Engineer: The target is a helix-turn-helix DNA binding domain protein from Zitchvirus, and the binder is a nanobody facing a patch of its loops, strands and helix.

Target sequence: MPACTSCGEKIIFATTANGKQMPVDELPNMTKGNQRLVRLDDGLWGAESLGAVAAQQARDAGELLYLSHFATCPRGPAHRRR

Starting nanobody, numbered sequentially along the chain: QVQLQESGGGLVQPGGSLRLSCAASGFTLSDYDMSWVRQAPGEGREWVSSILKKGDITYYADSVKGRFTIARDNVKNTLYLLMDSLKSDDTAVYYCARHSPYKGRTPESWGQGTQVTVSS

Co-folded model of the target and the binder:
């Protein structure tokens, strides 16, 4: 089970439209979630980023949306400071 | 065949309570994330509550938080929505829905709905 190496929170790795891996929080966020997760043909997760209006509309219609862990990690700014 | 059948709706006064039921057949309810969604006349669908298969973690729309409780009985293969402190704005047809594990995280199957009417 993958987890953030900095904070230990459970995450899902998803492939973005650019082909990069992005960690998302394991649980949906129905207040601020903007990442649509889909199962890809290889059984892995893909992620599509939604704009603020589209994300609100999707959550209001009952779609479970996620947040990038980079946005929620308590170590986020410090983790990326290198 | 996947079927969801809602029941328990009715006419109730403001401040009243109802328990909605959603009997599931053709699948094991605890294997899926499930939701309640409602639709008032002339409006789009409005998400109400979800329960995840993982740990029975629950979510509520701000408009119902503290008043509604989603619950699942795995023995009866039935999803519930316990509604307290009902308001006229809660008047709607309530649908239970199963989320796809594959094609996005949108609801993919619904029942026919049960009408809840809150009127003074």
């Amino acid at each position: 089970m993958p987890a953030c190496t900095s904070c230990g929170e459970k995450i899902i790795f998803a492939t973005t439209a650019n082909g990069k891996q992005m960690p998302v929080d394991e649980l949906p966020n129905m207040t601020k979630g903007n990442q649509r997760l889909v199962r890809l043909d290889d059984g892995l997760w893909g992620a599509e980023s939604l704009g603020a209006v589209a994300a609100q509309q999707a959550r209001d219609a009952g779609e479970l949306l996620y947040l990038s862990h980079f946005a929620t990690c308590p170590r986020g700014p410090a983790h990326r400071r290198r | 065949q996947v079927q969801l059948q809602e029941s328990g709706g009715g006419l109730v006064q403001p401040g009243g309570s109802l328990r909605l039921s959603c009997a599931a057949s053709g699948f094991t309810l605890s294997d899926y994330d499930m939701s309640w969604v409602r639709q008032a006349p002339g409006e789009g669908r409005e998400w109400v509550s979800s329960i995840l298969k993982k740990g029975d973690i629950t979510y509520y729309a701000d408009s119902v938080k503290g008043r509604f409780t989603i619950a699942r009985d795995n023995v009866k293969n039935t999803l519930y929505l316990l509604m307290d402190s009902l308001k006229s704005d809660d008047t709607a047809v309530y649908y239970c829905a199963r989320h796809s594990p594959y094609k996005g995280r949108t609801p993919e199957s619904w029942g026919q709905g049960t009408q809840v009417t809150v009127s003074s």

Where do they meet?

Analyst: The binder's CDR2 lies against target residues Glu26 to Met30, its framework Trp47 reaches Met30, Asp60 and Gly62, and its CDR3 meets Arg39 and the loop around Leu64. All structures and outcomes here are computed, not measured.

Engineer: Binder Asp33 in CDR1 rests on target Leu64, which Ser50 in CDR2 only grazes. Does the Asp33→Ser/Ser50→Asp variant bind more tightly than the start?

Analyst: No, far less tightly by prediction, and no reliable pose emerges. A carboxylate at position 50 may sit badly beside nonpolar Leu64. The start remains the working design.

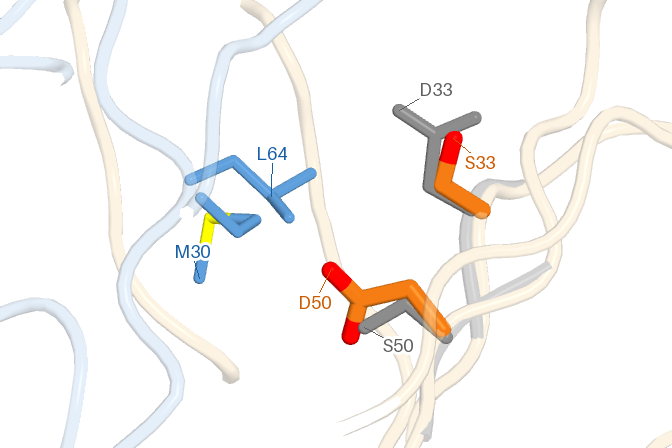
Asp33→Ser/Ser50→Asp overlaid on the earlier pose near target Met30 and Leu64, with old side chains gray, new ones orange and target residues blue. The close-ups each come from a single predicted structure, whose polar contacts are dashed; a bond that most other predictions lack is treated as absent in the text.

Engineer: Binder Lys54 in CDR2 forms a salt bridge with target Glu26, near Lys10. Arg105 in CDR3 hydrogen-bonds to target Tyr66 and Leu64's backbone. Could Lys54→Leu/Arg105→Lys give a tighter hold?

Analyst: Yes, a tighter predicted hold, making this the working design. Leu54 still touches Glu26, while Lys105 keeps the backbone bond, loses the Tyr66 bond and reaches target Trp45. Relieving repulsion from Lys10 may offset the lost salt bridge.

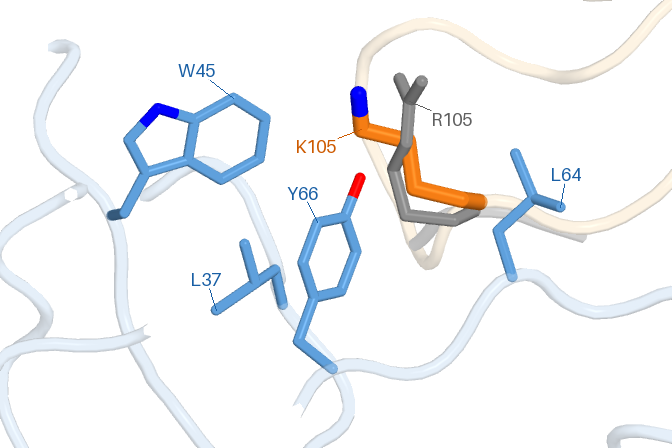
Arg105→Lys among target Leu37, Trp45, Leu64 and Tyr66.

Engineer: Binder Tyr59 in CDR2 lies against target Pro28 and Met30, hydrogen-bonding to Pro28's backbone. Thr106 in CDR3 touches target Glu63. Is binding gained or reduced with Tyr59→Leu/Thr106→Arg?

Analyst: Gained, as modelled, and both carry forward. Leu59 keeps only the packing against Pro28. Arg106 forms a salt bridge with Glu63, perhaps outweighing its closeness to target Arg36.

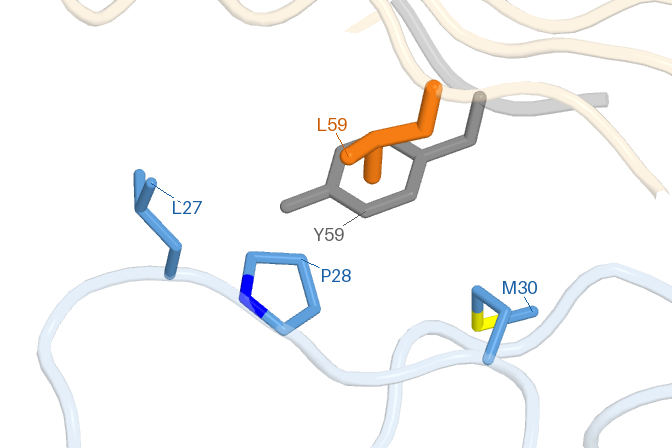
Tyr59→Leu beside target Leu27, Pro28 and Met30.

Engineer: Binder Tyr102 in CDR3 touches target Arg39 and bonds to it backbone to backbone. Neighboring Lys103 and CDR1's Leu29 have no steady contact. Does Leu29→Ile/Tyr102→Thr/Lys103→Val disrupt association?

Analyst: No, predicted association is promoted, and all three join the working design. Thr102 keeps just the backbone bond and the others still lack steady partners, so the contacts don't explain the gain.

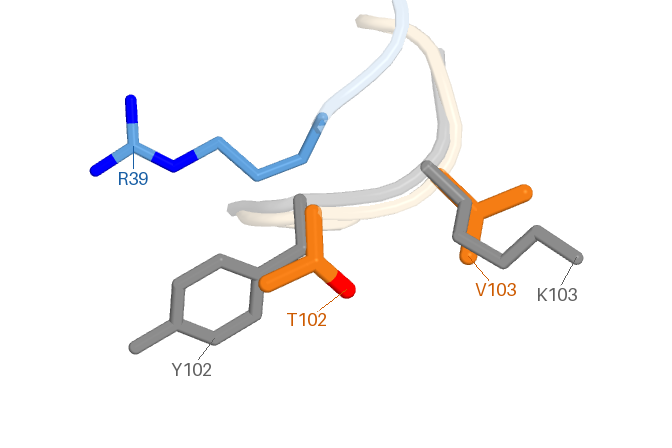
Tyr102→Thr/Lys103→Val near target Arg39.

Engineer: Binder Leu52 in CDR2 sits on target Pro28. Lys105 now touches target Trp45, Leu64 and Tyr66, and Arg106 touches Glu63 without the salt bridge. Would Leu52→Ile/Lys105→Arg/Arg106→Gly strengthen the grip?

Analyst: No, it greatly weakens the predicted grip. Ile52 adds contact with Leu64, but Arg105 loses Trp45 and Tyr66, and Gly106 scarcely reaches Glu63. Thinner CDR3 packing is a plausible cause.

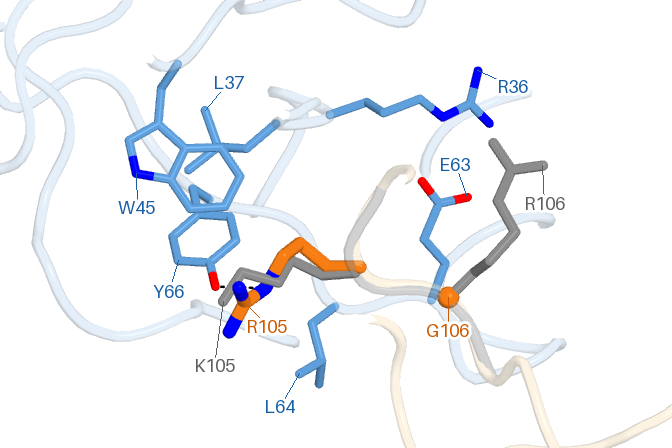
Lys105→Arg/Arg106→Gly with target Trp45, Glu63, Leu64 and Tyr66.

Engineer: Binder Asp33, Leu52 and CDR3's Pro107 touch target Leu64, Pro28 and Gly62 respectively. What happens to binding with Asp33→Phe/Leu52→Ile/Pro107→Leu?

Analyst: It is predicted to fall sharply. Phe33 and Leu107 keep those partners, but Ile52 leaves Pro28. That loss, or giving up proline's rigidity, may be responsible.

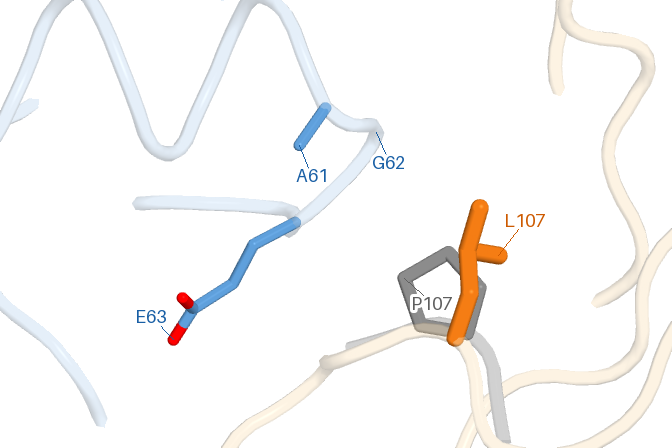
Pro107→Leu beside target Ala61, Gly62 and Glu63.

Engineer: Binder Lys105 lies against target Trp45, Leu64 and Tyr66, and Arg106 against Glu63. Does Lys105→Tyr/Arg106→Lys bind more tightly than the working design?

Analyst: No, far less tightly in the prediction. Both keep their packing partners, and Tyr105 even adds target Leu37, so the contacts leave this unexplained.

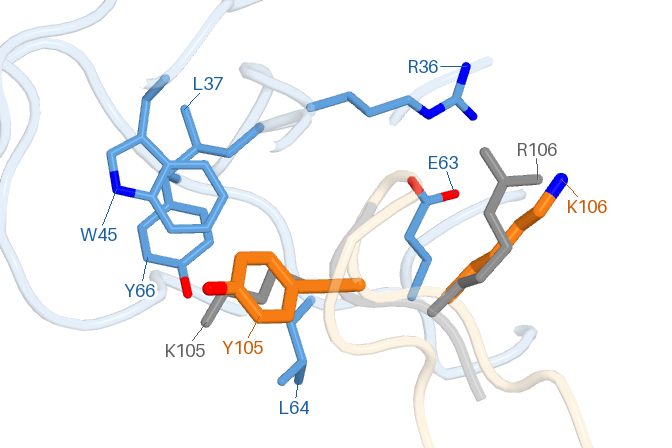
Lys105→Tyr/Arg106→Lys among target Leu37, Trp45, Glu63 and Leu64.

Engineer: Binder Leu52 and Ile57 in CDR2 cover target Pro28 and Leu27, while His99 in CDR3 meets Leu64. Could Leu52→Val/Ile57→Leu/His99→Asn tighten the hold?

Analyst: No, the modelled hold is looser. All three contacts persist, and Asn99 adds a hydrogen bond to target Gly62's backbone. The smaller side chains at 52 and 99 may fit less snugly.

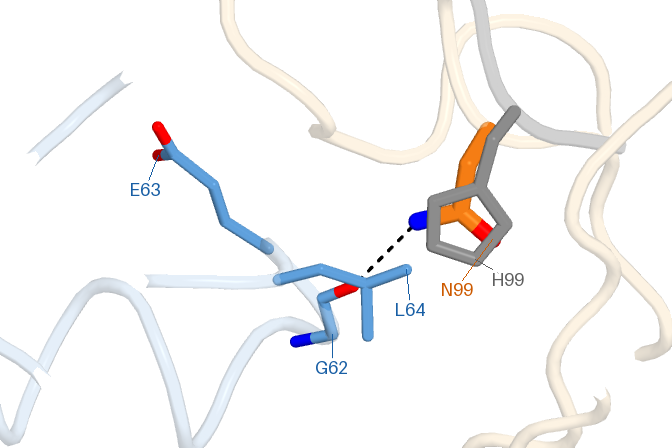
His99→Asn near target Gly62, Glu63 and Leu64.

Engineer: Binder Gly104 in CDR3 brushes target Leu37 and Val38, while Asp33 and Lys105 share target Leu64. Is binding gained or reduced with Asp33→Asn/Gly104→Glu/Lys105→Glu?

Analyst: Greatly reduced, by prediction, with no dependable pose. Two carboxylates may suit this largely nonpolar patch poorly, especially with target Glu63 nearby.

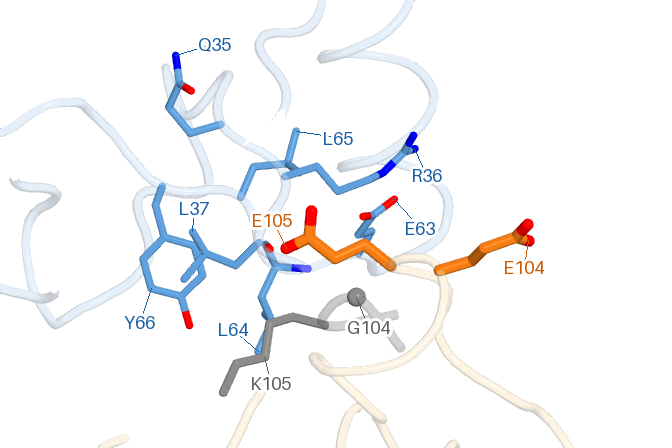
Gly104→Glu/Lys105→Glu overlaid on the earlier pose near target Arg36, Leu37, Glu63 and Leu64.

Engineer: Binder Leu52, Ile57 and Pro107 rest on target Pro28, Leu27 and Gly62 respectively. Does Leu52→Gln/Ile57→Met/Pro107→Trp disrupt association?

Analyst: Yes, severely in the model, which cannot place the binder with confidence. Polar glutamine may match Pro28 poorly, and tryptophan may crowd the Gly62 loop.

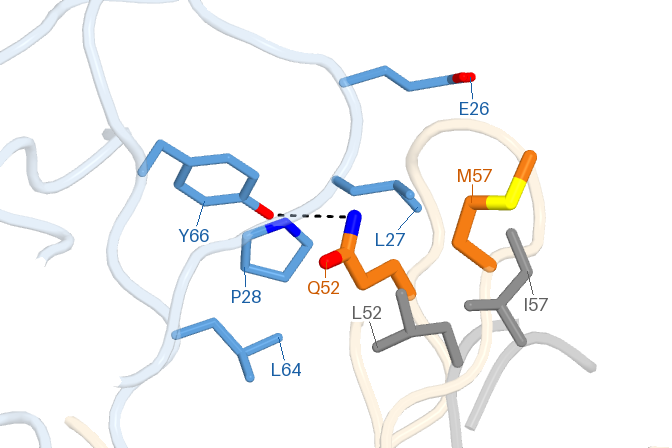
Leu52→Gln/Ile57→Met with target Leu27, Pro28 and Leu64.

Engineer: Binder Ser50 grazes target Leu64, while Leu54 and Ile57 touch target Glu26 and Leu27. Would Ser50→Asp/Leu54→Ile/Ile57→Leu strengthen the grip?

Analyst: No, the expected grip is much weaker and the pose uncertain. This again suggests that aspartate at 50 is unwelcome near Leu64, though neither variant isolates it.

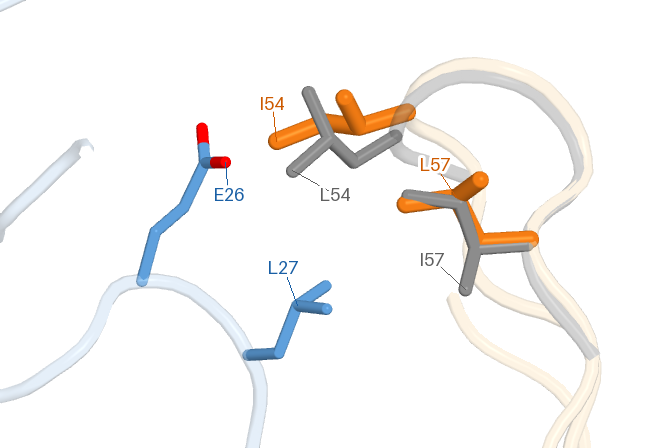
Leu54→Ile/Ile57→Leu beside target Glu26 and Leu27.

Engineer: Binder Asp33 contacts target Leu64, and Leu59 contacts target Pro28. What happens to binding with Asp33→Tyr/Leu59→Met?

Analyst: Predicted binding drops steeply. Both contacts survive and Met59 adds target Met30, but binder Leu54 loses Glu26 and binder Lys105 loses Trp45. The bulky tyrosine may shift the whole binder.

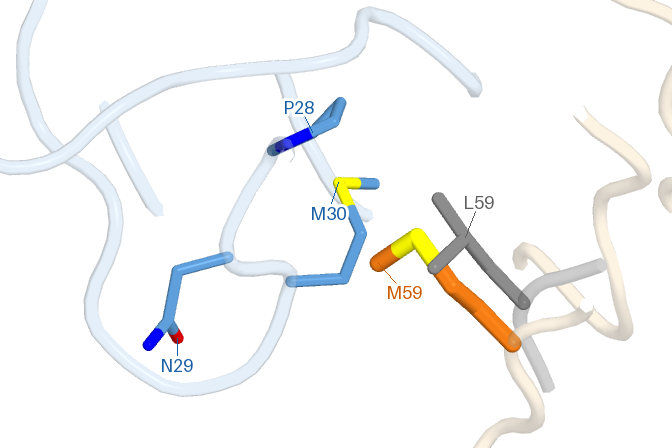
Leu59→Met near target Pro28, Asn29 and Met30.

Engineer: Binder Leu54 leans on target Glu26, and Pro107 on target Gly62. Does Leu54→Gly/Pro107→Thr bind more tightly?

Analyst: No, far less tightly as computed, without a trustworthy pose. Glycine removes a packing side chain, and both mutations could make their loops floppier.

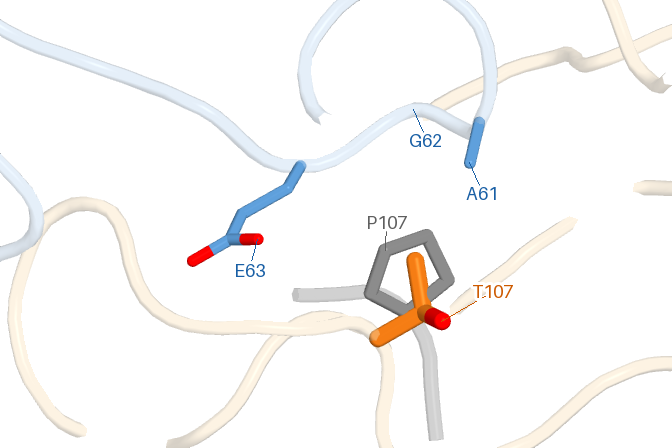
Pro107→Thr beside target Ala61, Gly62 and Glu63.

Engineer: Binder Gly104 skims target Leu37 and Val38, Lys105 spans target Trp45, Leu64 and Tyr66, and Pro107 meets target Gly62. Could Gly104→Leu/Lys105→Val/Pro107→Thr give a tighter hold?

Analyst: No, a much looser predicted hold, with no reliable placement. Losing proline is again a suspect, though the other mutations may contribute.

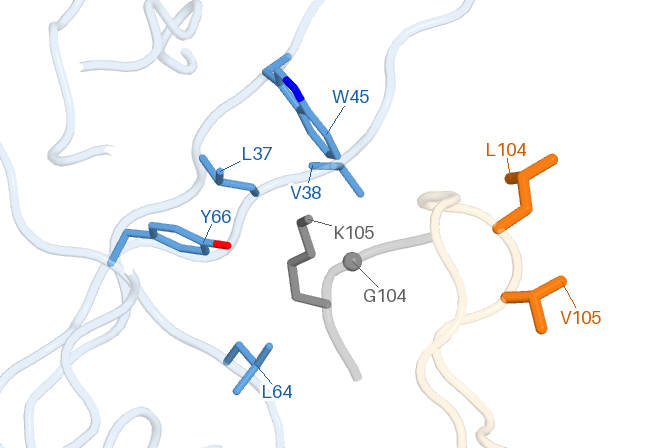
Gly104→Leu/Lys105→Val overlaid on the earlier pose near target Leu37, Val38, Trp45 and Leu64.

Engineer: With binder Gly104 and Lys105 making those same contacts, and Asp33 on target Leu64, is binding gained or reduced with Asp33→Asn/Gly104→Tyr/Lys105→Thr?

Analyst: Gained, in the prediction, and this becomes the working design. Asn33 hardly touches Leu64, but Tyr104 lies against target Leu37 and Trp45 and bonds backbone to backbone with Leu37. Thr105 keeps the Leu64 backbone bond, hydrogen-bonds to target Glu63, and nestles among Arg36, Leu37 and residues 63 to 66. Binder Ser50, Val103 and Pro107 gain packing with target Leu64, Arg36 and Glu63 respectively. Compact threonine may let CDR3 settle closer while tyrosine takes over Trp45, but no mutation can be credited alone.

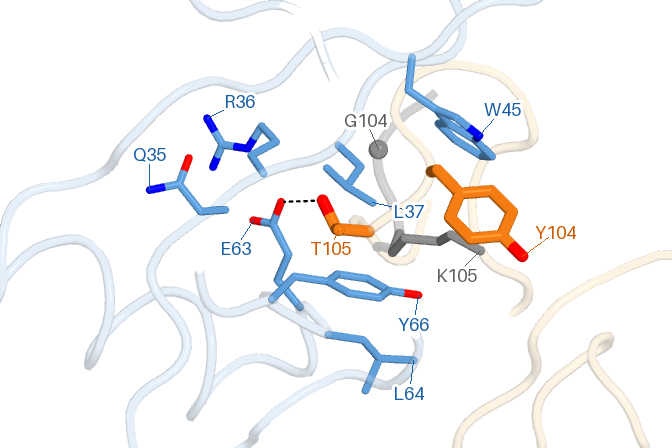
Gly104→Tyr/Lys105→Thr among target Arg36, Leu37, Trp45, Glu63 and Leu64.

Engineer: Binder Tyr104 now covers target Leu37 and Trp45, while Thr105 and Arg106 both contact target Glu63. Does Tyr104→Phe/Thr105→Ile/Arg106→Glu disrupt association?

Analyst: Yes, predicted association is badly disrupted, and the pose is unresolved. Isoleucine lacks threonine's hydrogen-bonding hydroxyl, and Glu106 probably repels Glu63.

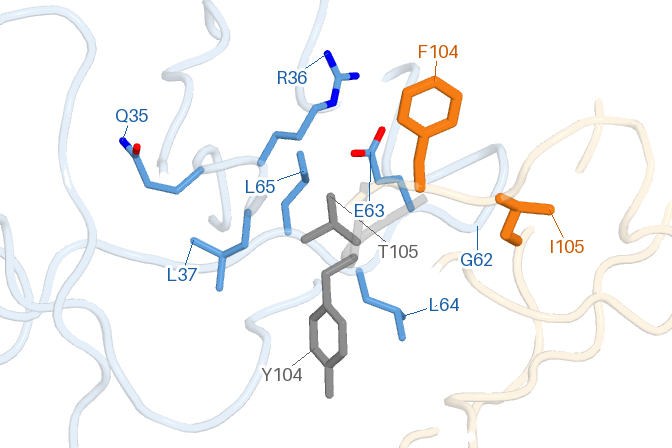
Tyr104→Phe/Thr105→Ile overlaid on the earlier pose near target Arg36, Leu37, Glu63 and Leu64.

Engineer: Binder Leu54 touches target Glu26, and Tyr104 touches target Leu37 and Trp45. What happens to binding with Leu54→Val/Tyr104→His?

Analyst: It is expected to go down a long way. His104 keeps tyrosine's contacts, while Val54 only just reaches Glu26. Both smaller side chains may bury less surface.

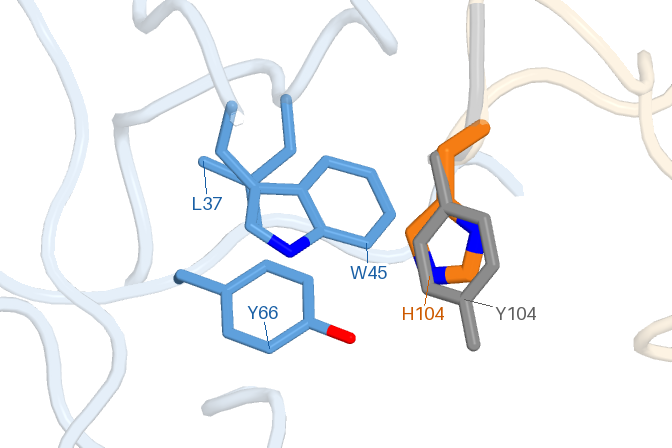
Tyr104→His beside target Leu37, Trp45 and Tyr66.

Engineer: Which design comes out best overall?

Analyst: The working design carrying Leu29→Ile/Asp33→Asn/Lys54→Leu/Tyr59→Leu/Tyr102→Thr/Lys103→Val/Gly104→Tyr/Arg105→Thr/Thr106→Arg. Its interface is confidently modelled, and its predicted binding is far better than the start's.

Final sequence: QVQLQESGGGLVQPGGSLRLSCAASGFTISDYNMSWVRQAPGEGREWVSSILKLGDITLYADSVKGRFTIARDNVKNTLYLLMDSLKSDDTAVYYCARHSPTVYTRPESWGQGTQVTVSS

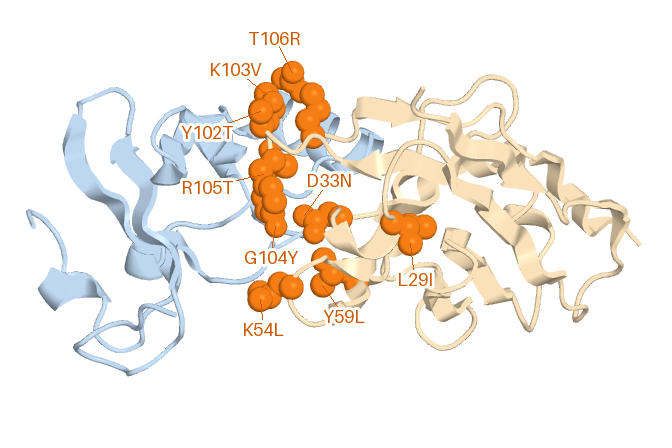
The final complex, with the target pale blue, the binder pale orange and side chains differing from the start as orange spheres.

Engineer: What does this target want from a binder?

Analyst: The predictions favor a CDR3 whose backbone bonds to target Arg39, Leu37 and Leu64 through binder positions 102, 104 and 105. They favor a large aromatic at 104 against target Trp45, a small hydroxyl-bearing residue at 105 and arginine at 106 by target Glu63, and proline at 107 over target Gly62.

In CDR2, they favor leucines at 52, 54 and 59 and isoleucine at 57, covering target Glu26 to Pro28. Binder Trp47 keeps its backbone bond to target Asp60, while binder Ser50 and His99 rest on target Leu64.

They disfavor acids at binder positions 50 and 104 to 106, aromatics at 33, shortening Leu54, and replacing Leu52 or Pro107. Because every variant combines mutations, each single-position preference remains an inference.